# Side-chain replacements in a minibinder against antitoxin YefM

A lone threonine, set among leucines on a helix of the gammaproteobacterial antitoxin YefM, hydrogen-bonds to the backbone of this 94-residue helical minibinder. Hydrophobic and charged residues lie to one side of it, and the target's strands to the other.

Target: MRTISYSEARQNLSATMMKAVEDHAPILITRQNGEACVLMSLEEYNSLEETAYLLRSPANARRLMDSIDSLKSGKGTEKDIIE

Starting binder: SSERLSDEELAEAFEAFKDFKEEVNKQKSEEFVSVRFRARRQYGRFLVLLSRYLDAEGDEERQDELLDKMEEAVEDYKELREEYYRELRRRRAQ

Computed backbone of the complex, before any changes:
């Protein structure tokens, strides 16, 4: 959602980094003649790495998904938690 | 009125996070890059919390702490989902 140009990021780098940290949301940095880049806090990056590590092996991922599926009862209840 | 998510509701929440992450991932434009990253992060964070919750079977205090965090994550998901659909509607109206 938050997008800024390369020029704006360069001029306001400290504030841009602070915003990414405070909002826990990445910032897209766009360029006219280059590929866009994403700025994120180290904490956000580490969170993504933790998830990737958990799922790194297909066998571990399958075992985890099976465990989650076992939490589902045979009830035919509607899902009301999420709109 | 129960305030705690049951095991069944945790599984339902996980499916909701997964489905939302997949739905948002279909939006490839630069305007949705932040929402895509945040949805993926929310999905991954909830999966990690749920994995820890399952591993903590028998440790009631630890599971209660993890439930607090997972319930917080569900509220954050609802906010992000509302933000996503509001933005999607705004784009279609223009």
């Amino acid at each position: 959602m938050r997008t800024i140009s390369y020029s704006e990021a360069r001029q306001n780098l400290s504030a841009t980094m602070m915003k990414a940290v405070e909002d826990h949301a990445p910032i897209l940095i766009t360029r006219q003649n280059g590929e866009a880049c994403v700025l994120m806090s180290l904490e956000e990056y580490n969170s993504l790495e933790e998830t990737a590590y958990l799922l790194r092996s297909p066998a571990n991922a399958r075992r985890l998904m099976d465990s989650i599926d076992s939490l589902k009862s045979g009830k035919g209840t509607e899902k009301d938690i999420i709109e | 009125s129960s305030e705690r998510l049951s095991d069944e509701e945790l599984a339902e929440a996980f499916e909701a996070f997964k489905d939302f992450k997949e739905e948002v991932n279909k939006q490839k434009s630069e305007e949705f890059v932040s929402v895509r990253f945040r949805a993926r992060r929310q999905y991954g964070r909830f999966l990690v919390l749920l994995s820890r919750y399952l591993d903590a079977e028998g440790d009631e205090e630890r599971q209660d702490e993890l439930l607090d965090k997972m319930e917080e994550a569900v509220e954050d998901y609802k906010e992000l989902r509302e933000e996503y659909y509001r933005e999607l509607r705004r784009r279609r109206a223009q």

All structures and effects here come from computation, not experiment. Each mutant is built on the running best, initially the starting binder, and compared with it.

## Glutamine in place of Gly44

The binder's Gly44, in helix 2, makes that backbone hydrogen bond to target Thr51. For the glutamine mutant, we'd expect weaker binding. No reliable pose emerges; plausibly the helices sit too close here for a long side chain.

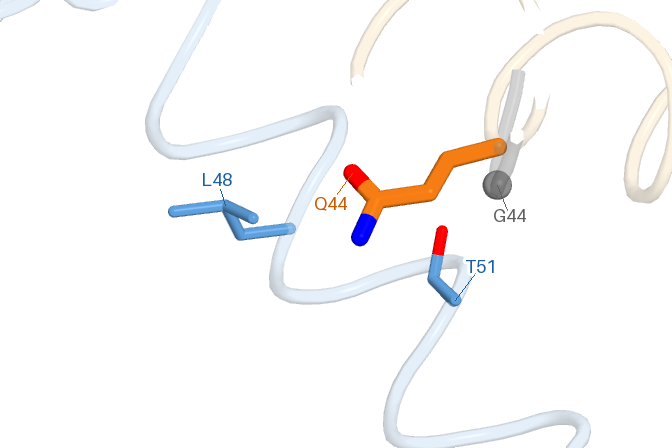
Glutamine in place of Gly44 near target Leu48 and Thr51, with the old side chain gray, the new orange and target residues blue. Here and below, any dashes link polar atoms that lie close in one sampled model; the text goes by what most predictions agree on, which may be fewer bonds.

## Arginine in place of Glu8

Glu8, in helix 1, rests against target Lys75 and hydrogen-bonds to Thr77. Carrying arginine, the binder probably binds no differently, so the replacement is set aside. Arg8 hydrogen-bonds to the backbone of target Lys72 instead, perhaps an even trade.

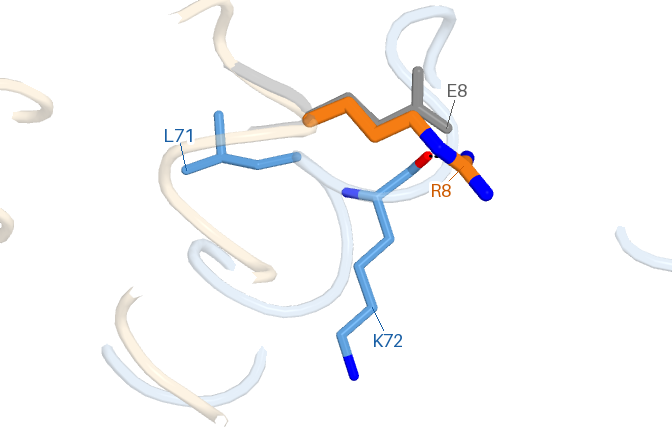
Arginine in place of Glu8 beside target Leu71 and Lys72, with the old binder overlaid on the new pose.

## Lysine in place of Glu8, tyrosine of Glu30, lysine of Arg41, histidine of Tyr77

Besides Glu8's contacts, Glu30 grazes target Thr3 and Leu28, Arg41 meets target Glu44, and Tyr77, in helix 3, meets target Ile82. This mutant is predicted to attach less firmly. Its placement is uncertain, and no single replacement can be blamed.

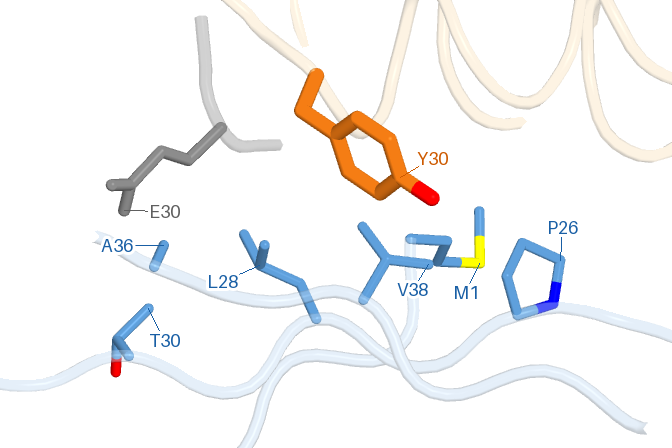
Tyrosine in place of Glu30 near target Leu28, Thr30 and Ala36, overlaid on the earlier pose.

## Glycine in place of Glu8, leucine of Ser34, asparagine of Val48, methionine of Glu87

Glu8 still meets target Lys75 and Thr77, Ser34 touches target Met1, Val48 lies against target Glu50 and Leu54, and Glu87 has no stable partner. One would expect this mutant to bind more weakly. Leu34 reaches target Pro26, but Gly8 only brushes Leu71, Asn48 keeps just Leu54, and Met87 finds nothing. Lost packing may outweigh the gain.

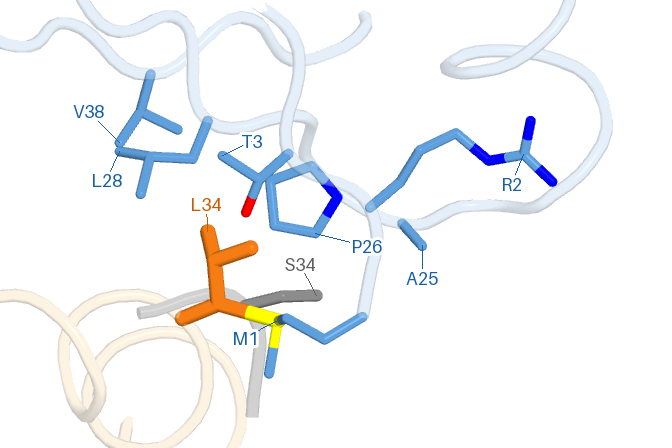
Leucine in place of Ser34 near target Met1, Ala25 and Pro26.

## Arginine in place of Glu8, valine of Ser34

Glu8 contacts target Lys75 and Thr77, while Ser34, in helix 2, contacts Met1. Together, the replacements are predicted to favor binding, and this becomes the running best. Arg8 only skims target Leu71 and Lys72, while Val34 settles against Pro26. Since arginine alone was neutral, valine is the likelier contributor, offering a nonpolar surface to the proline ring.

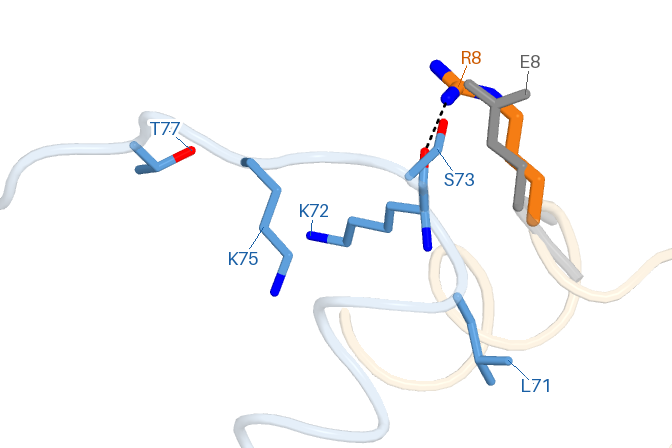
Arginine in place of Glu8 near target Leu71, Lys72, Lys75 and Thr77.

## Lysine in place of Glu15, isoleucine of Val34, lysine of Leu47, phenylalanine of Leu50

Glu15 forms a salt bridge with target Lys72, near the like-charged Asp69. Val34 touches target Pro26, Leu50 touches Ile68, and Leu47 nestles among target Leu54, Leu55, Leu64 and Met65. We'd expect much weaker binding from this mutant. It has no dependable pose; burying Lys47's charge in a hydrophobic cluster is one suspect among several.

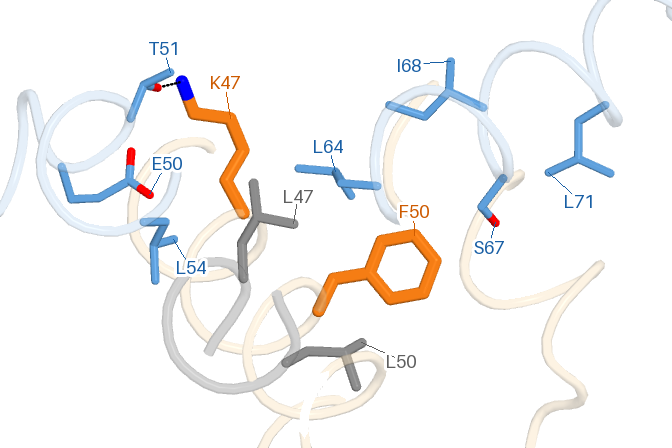
Lysine in place of Leu47 and phenylalanine in place of Leu50 near target Leu54, Leu64 and Ile68.

## Proline in place of Ser29, leucine of Val48

Ser29 sits in a loop without steady target contact; Val48 now meets target Glu50 and Thr51. Carrying both replacements, the design is probably a weaker binder. Leu48 keeps only Glu50, Val34 slips from target Pro26 to Ala25, and Glu30 leaves Leu28, although Arg38 gains a hydrogen bond to target Asp23's backbone. Either replacement could be shifting helix 2.

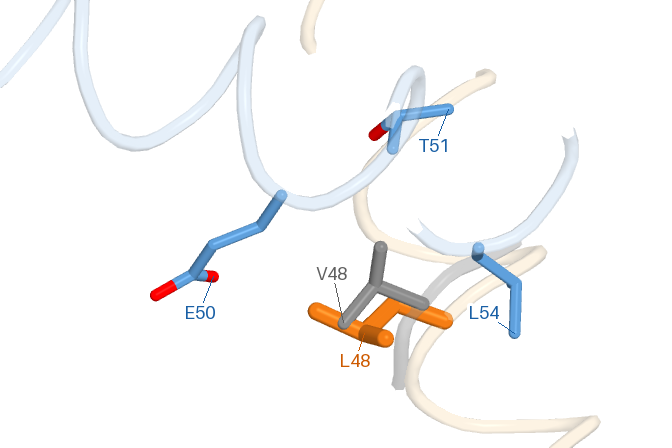
Leucine in place of Val48 beside target Glu50, Thr51 and Leu54.

## Glycine in place of Ala11

Ala11, in helix 1, tucks against target Leu71 and Lys72. With glycine, the binder is expected to attach less firmly. Gly11 hardly reaches either, and Leu47 loses target Leu54, Leu64 and Met65, despite new binder contacts with Arg63 and Leu64. The methyl group may help seat the helices, and glycine also tends to destabilize a helix.

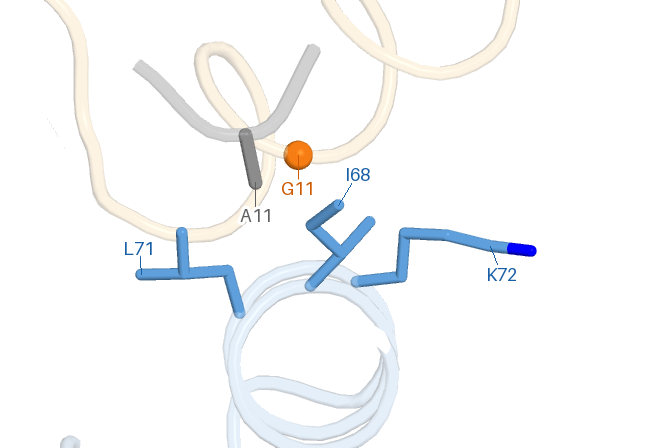
Glycine in place of Ala11 beside target Ile68, Leu71 and Lys72.

## Proline in place of Ser2, threonine of Ser6, aspartate of Glu15, leucine of Arg40

Of these, only Glu15 has steady target contacts, pairing with Lys72 near Asp69. One would expect this mutant to bind more tightly, and it becomes the running best. Asp15 keeps the salt bridge and the unfavorable neighbor, Leu40 brushes target Leu48, Pro2 and Thr6 stay clear, and Ala11 loses target Leu71. These small changes don't clearly explain the gain.

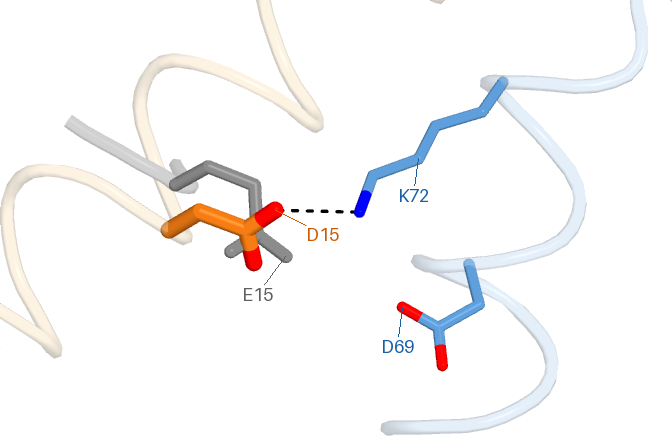
Aspartate in place of Glu15 beside target Asp69 and Lys72.

## Tyrosine in place of Glu30, lysine of Phe37, leucine of Arg45, valine of Leu50

Phe37 covers target Pro26, Val38, Met40 and Leu48, and Leu50 meets Ile68. Glu30 lightly touches target Leu28, Thr30 and Ala36, and Arg45 grazes Thr51. The combination is predicted to strongly disfavor binding. No convincing pose remains; lysine on Phe37's greasy patch is a plausible but untested cause.

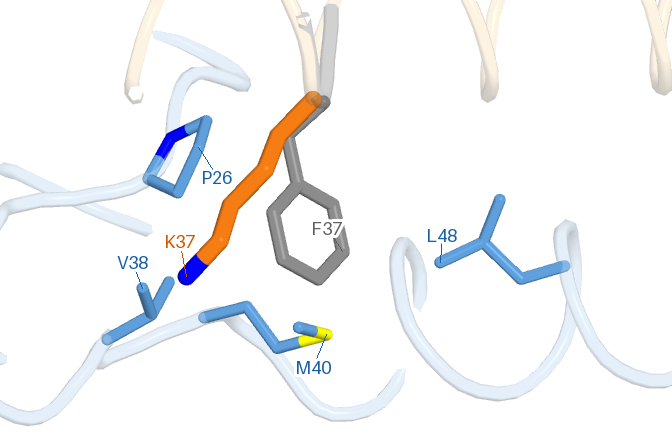
Lysine in place of Phe37 near target Pro26, Val38, Met40 and Leu48, overlaid on the earlier pose.

## Tryptophan in place of Asp7, methionine of Glu30

Asp7, in helix 1, leans on target Leu71, while Glu30 skims Leu28, Thr30 and Ala36. We'd expect far weaker binding here. Trp7 keeps target Leu71 and Met30 engages Leu28, but other contacts reshuffle: Ala11 trades target Lys72 for Leu71, and Leu47 loses target Leu54 as Val48 gains it. Added bulk may disturb the fit, though the contacts hardly explain so large a drop.

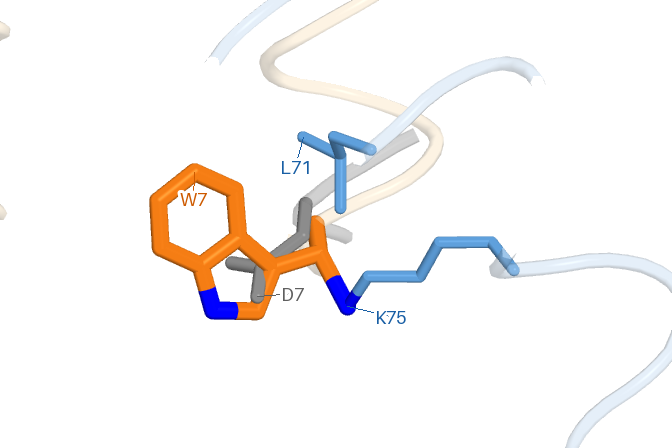
Tryptophan in place of Asp7 beside target Leu71 and Lys75.

## Aspartate in place of Val34, alanine of Val48

Val34 rests on target Met1 and Pro26, and Val48 on target Glu50. This mutant is probably a much weaker binder. Asp34 loses Pro26, and Ala48 scarcely reaches target Glu50 and Leu54. Both remove nonpolar surface, so either could be responsible.

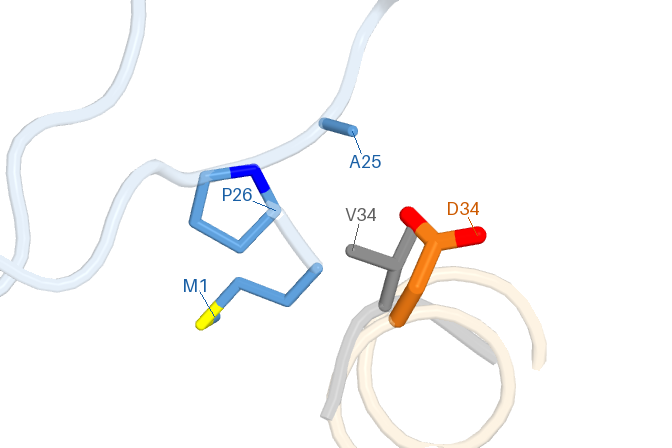
Aspartate in place of Val34 near target Met1, Ala25 and Pro26, with the old binder overlaid on the new pose.

## Lysine in place of Arg52

Arg52, in helix 2, forms a salt bridge with target Glu50. With lysine, the binder is predicted to attach about as firmly, and arginine stays. Lys52 keeps the bridge, suggesting either positive side chain will serve.

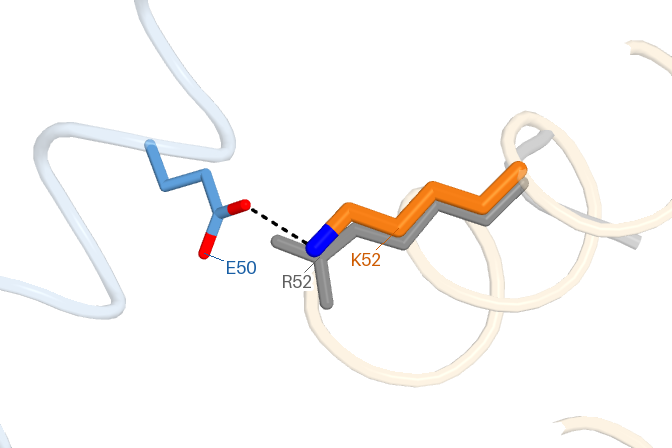
Lysine in place of Arg52 beside target Glu50.

## Leucine in place of Phe37

Phe37, in helix 2, spans target Pro26, Val38, Met40 and Leu48. One would expect the leucine mutant to bind more tightly, and it becomes the running best. Leu37 keeps all but Leu48, while Val33 gains target Val38, Val34 gains Ile27, and Glu87 gains Met1. The smaller hydrophobe seems to let the helix settle against the target's strands.

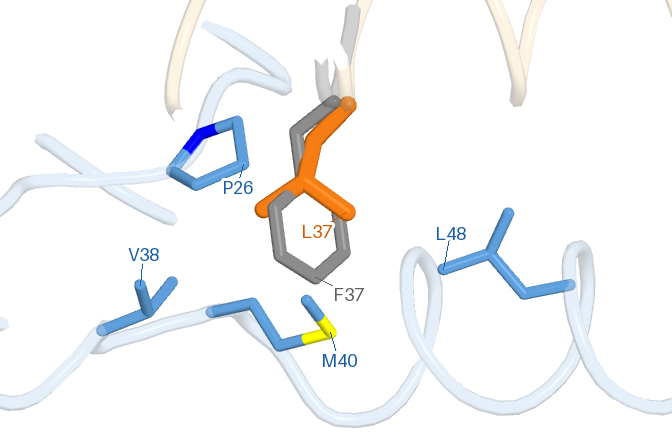
Leucine in place of Phe37 among target Pro26, Val38, Met40 and Leu48.

## Leucine in place of Ala11, glutamine of Glu31, glutamine of Leu40, lysine of Leu47

Ala11 touches target Ile68 and Lys72, Glu31 has no lasting contact, Leu40 meets target Leu48, and Leu47 fills the target's leucine and methionine cluster. These replacements are predicted to sharply disfavor binding. The pose is unresolved, as with the earlier Lys47 mutant, which hints at buried charge without isolating it.

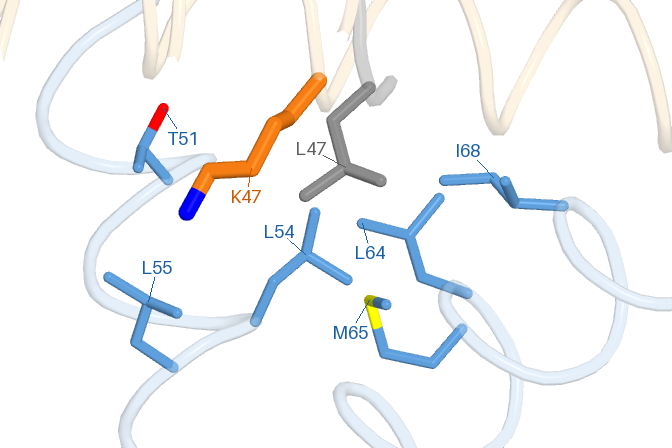
Lysine in place of Leu47 among target Leu54, Leu55, Leu64 and Met65.

## Lysine in place of Ala11

Ala11 sits against target Ile68 and Lys72. For the lysine mutant, we'd expect binding on par with the running best's, so alanine stays. Lys11 touches both plus target Leu71 and forms a salt bridge with Asp69, but Asp15 loses its bridge to Lys72. There is evidently room for length, and the ion pairs may cancel out.

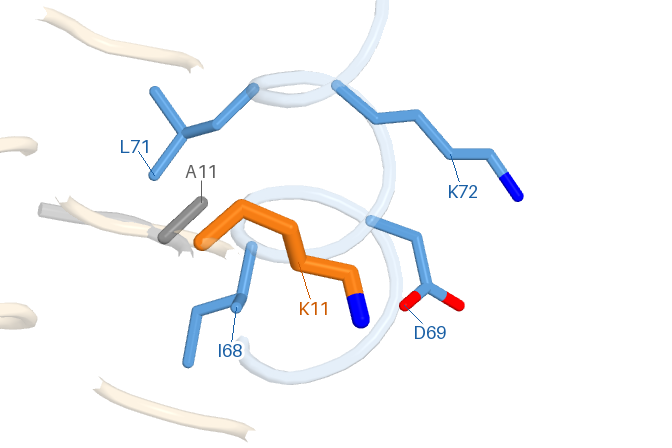
Lysine in place of Ala11 beside target Ile68, Asp69, Leu71 and Lys72.

## Lysine in place of Asp15, proline of Val33, arginine of Leu40, alanine of Leu50

Asp15 pairs with target Lys72, Val33 meets target Leu28 and Val38, Leu40 meets target Leu48, and Leu50 meets Ile68. Carrying these replacements, the binder probably binds far more weakly. No trustworthy pose is found; charge reversal, a proline within helix 2 and lost packing could all contribute.

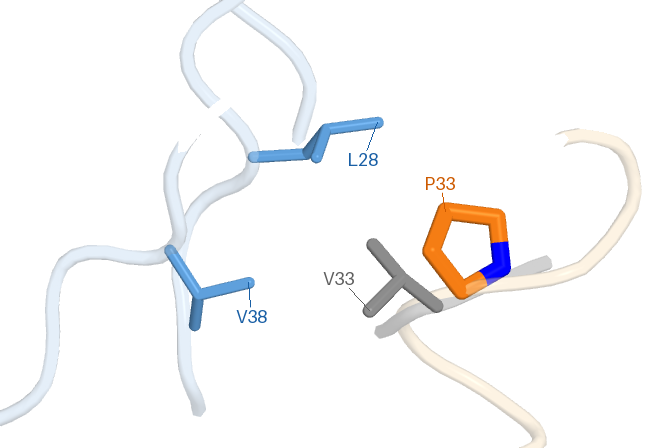
Proline in place of Val33 beside target Leu28 and Val38.

## What the predictions favor against YefM

The overall best is the Leu37 mutant, which also carries Pro2, Thr6, Arg8, Asp15, Val34 and Leu40. It is predicted to bind far better than the starting design, with a confidently modelled interface.

Final binder: SPERLTDRELAEAFDAFKDFKEEVNKQKSEEFVVVRLRALRQYGRFLVLLSRYLDAEGDEERQDELLDKMEEAVEDYKELREEYYRELRRRRAQ

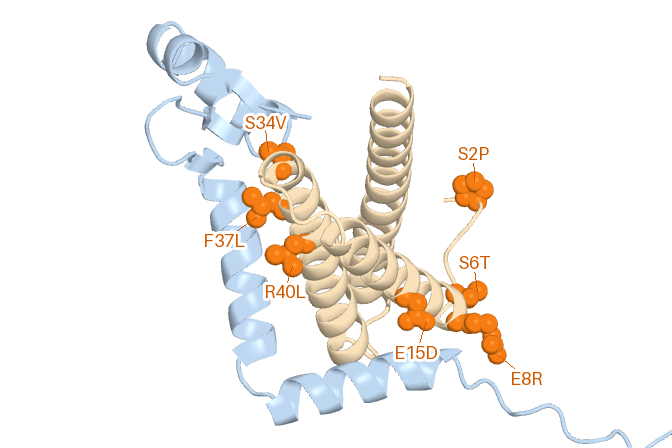
The final complex, with the target pale blue, the binder pale orange and side chains differing from the start as orange spheres.

Helix 2 carries most of the interface. The predictions favor moderately sized hydrophobes toward the target's Pro26 and strands: valine at binder positions 33 and 34, and leucine rather than phenylalanine at 37. Toward the target's helices, they favor keeping Gly44 against Thr51, and the nonpolar Leu40, Leu47, Val48 and Leu50, though these four were only changed alongside other positions.

In helix 1, Phe14, never varied, covers target Met65 and Ile68, and position 11 does better with alanine than glycine while tolerating lysine. The modelled salt bridges pair binder Asp15 with target Lys72, Arg41 with Glu44, and arginine or lysine at 52 with Glu50.

The clearest things to avoid are glutamine at 44 and glycine at 11. Evidence from combined replacements also argues, less directly, against charge at 34, 37 or 47, lysine at 15, and added bulk at 7 or 30.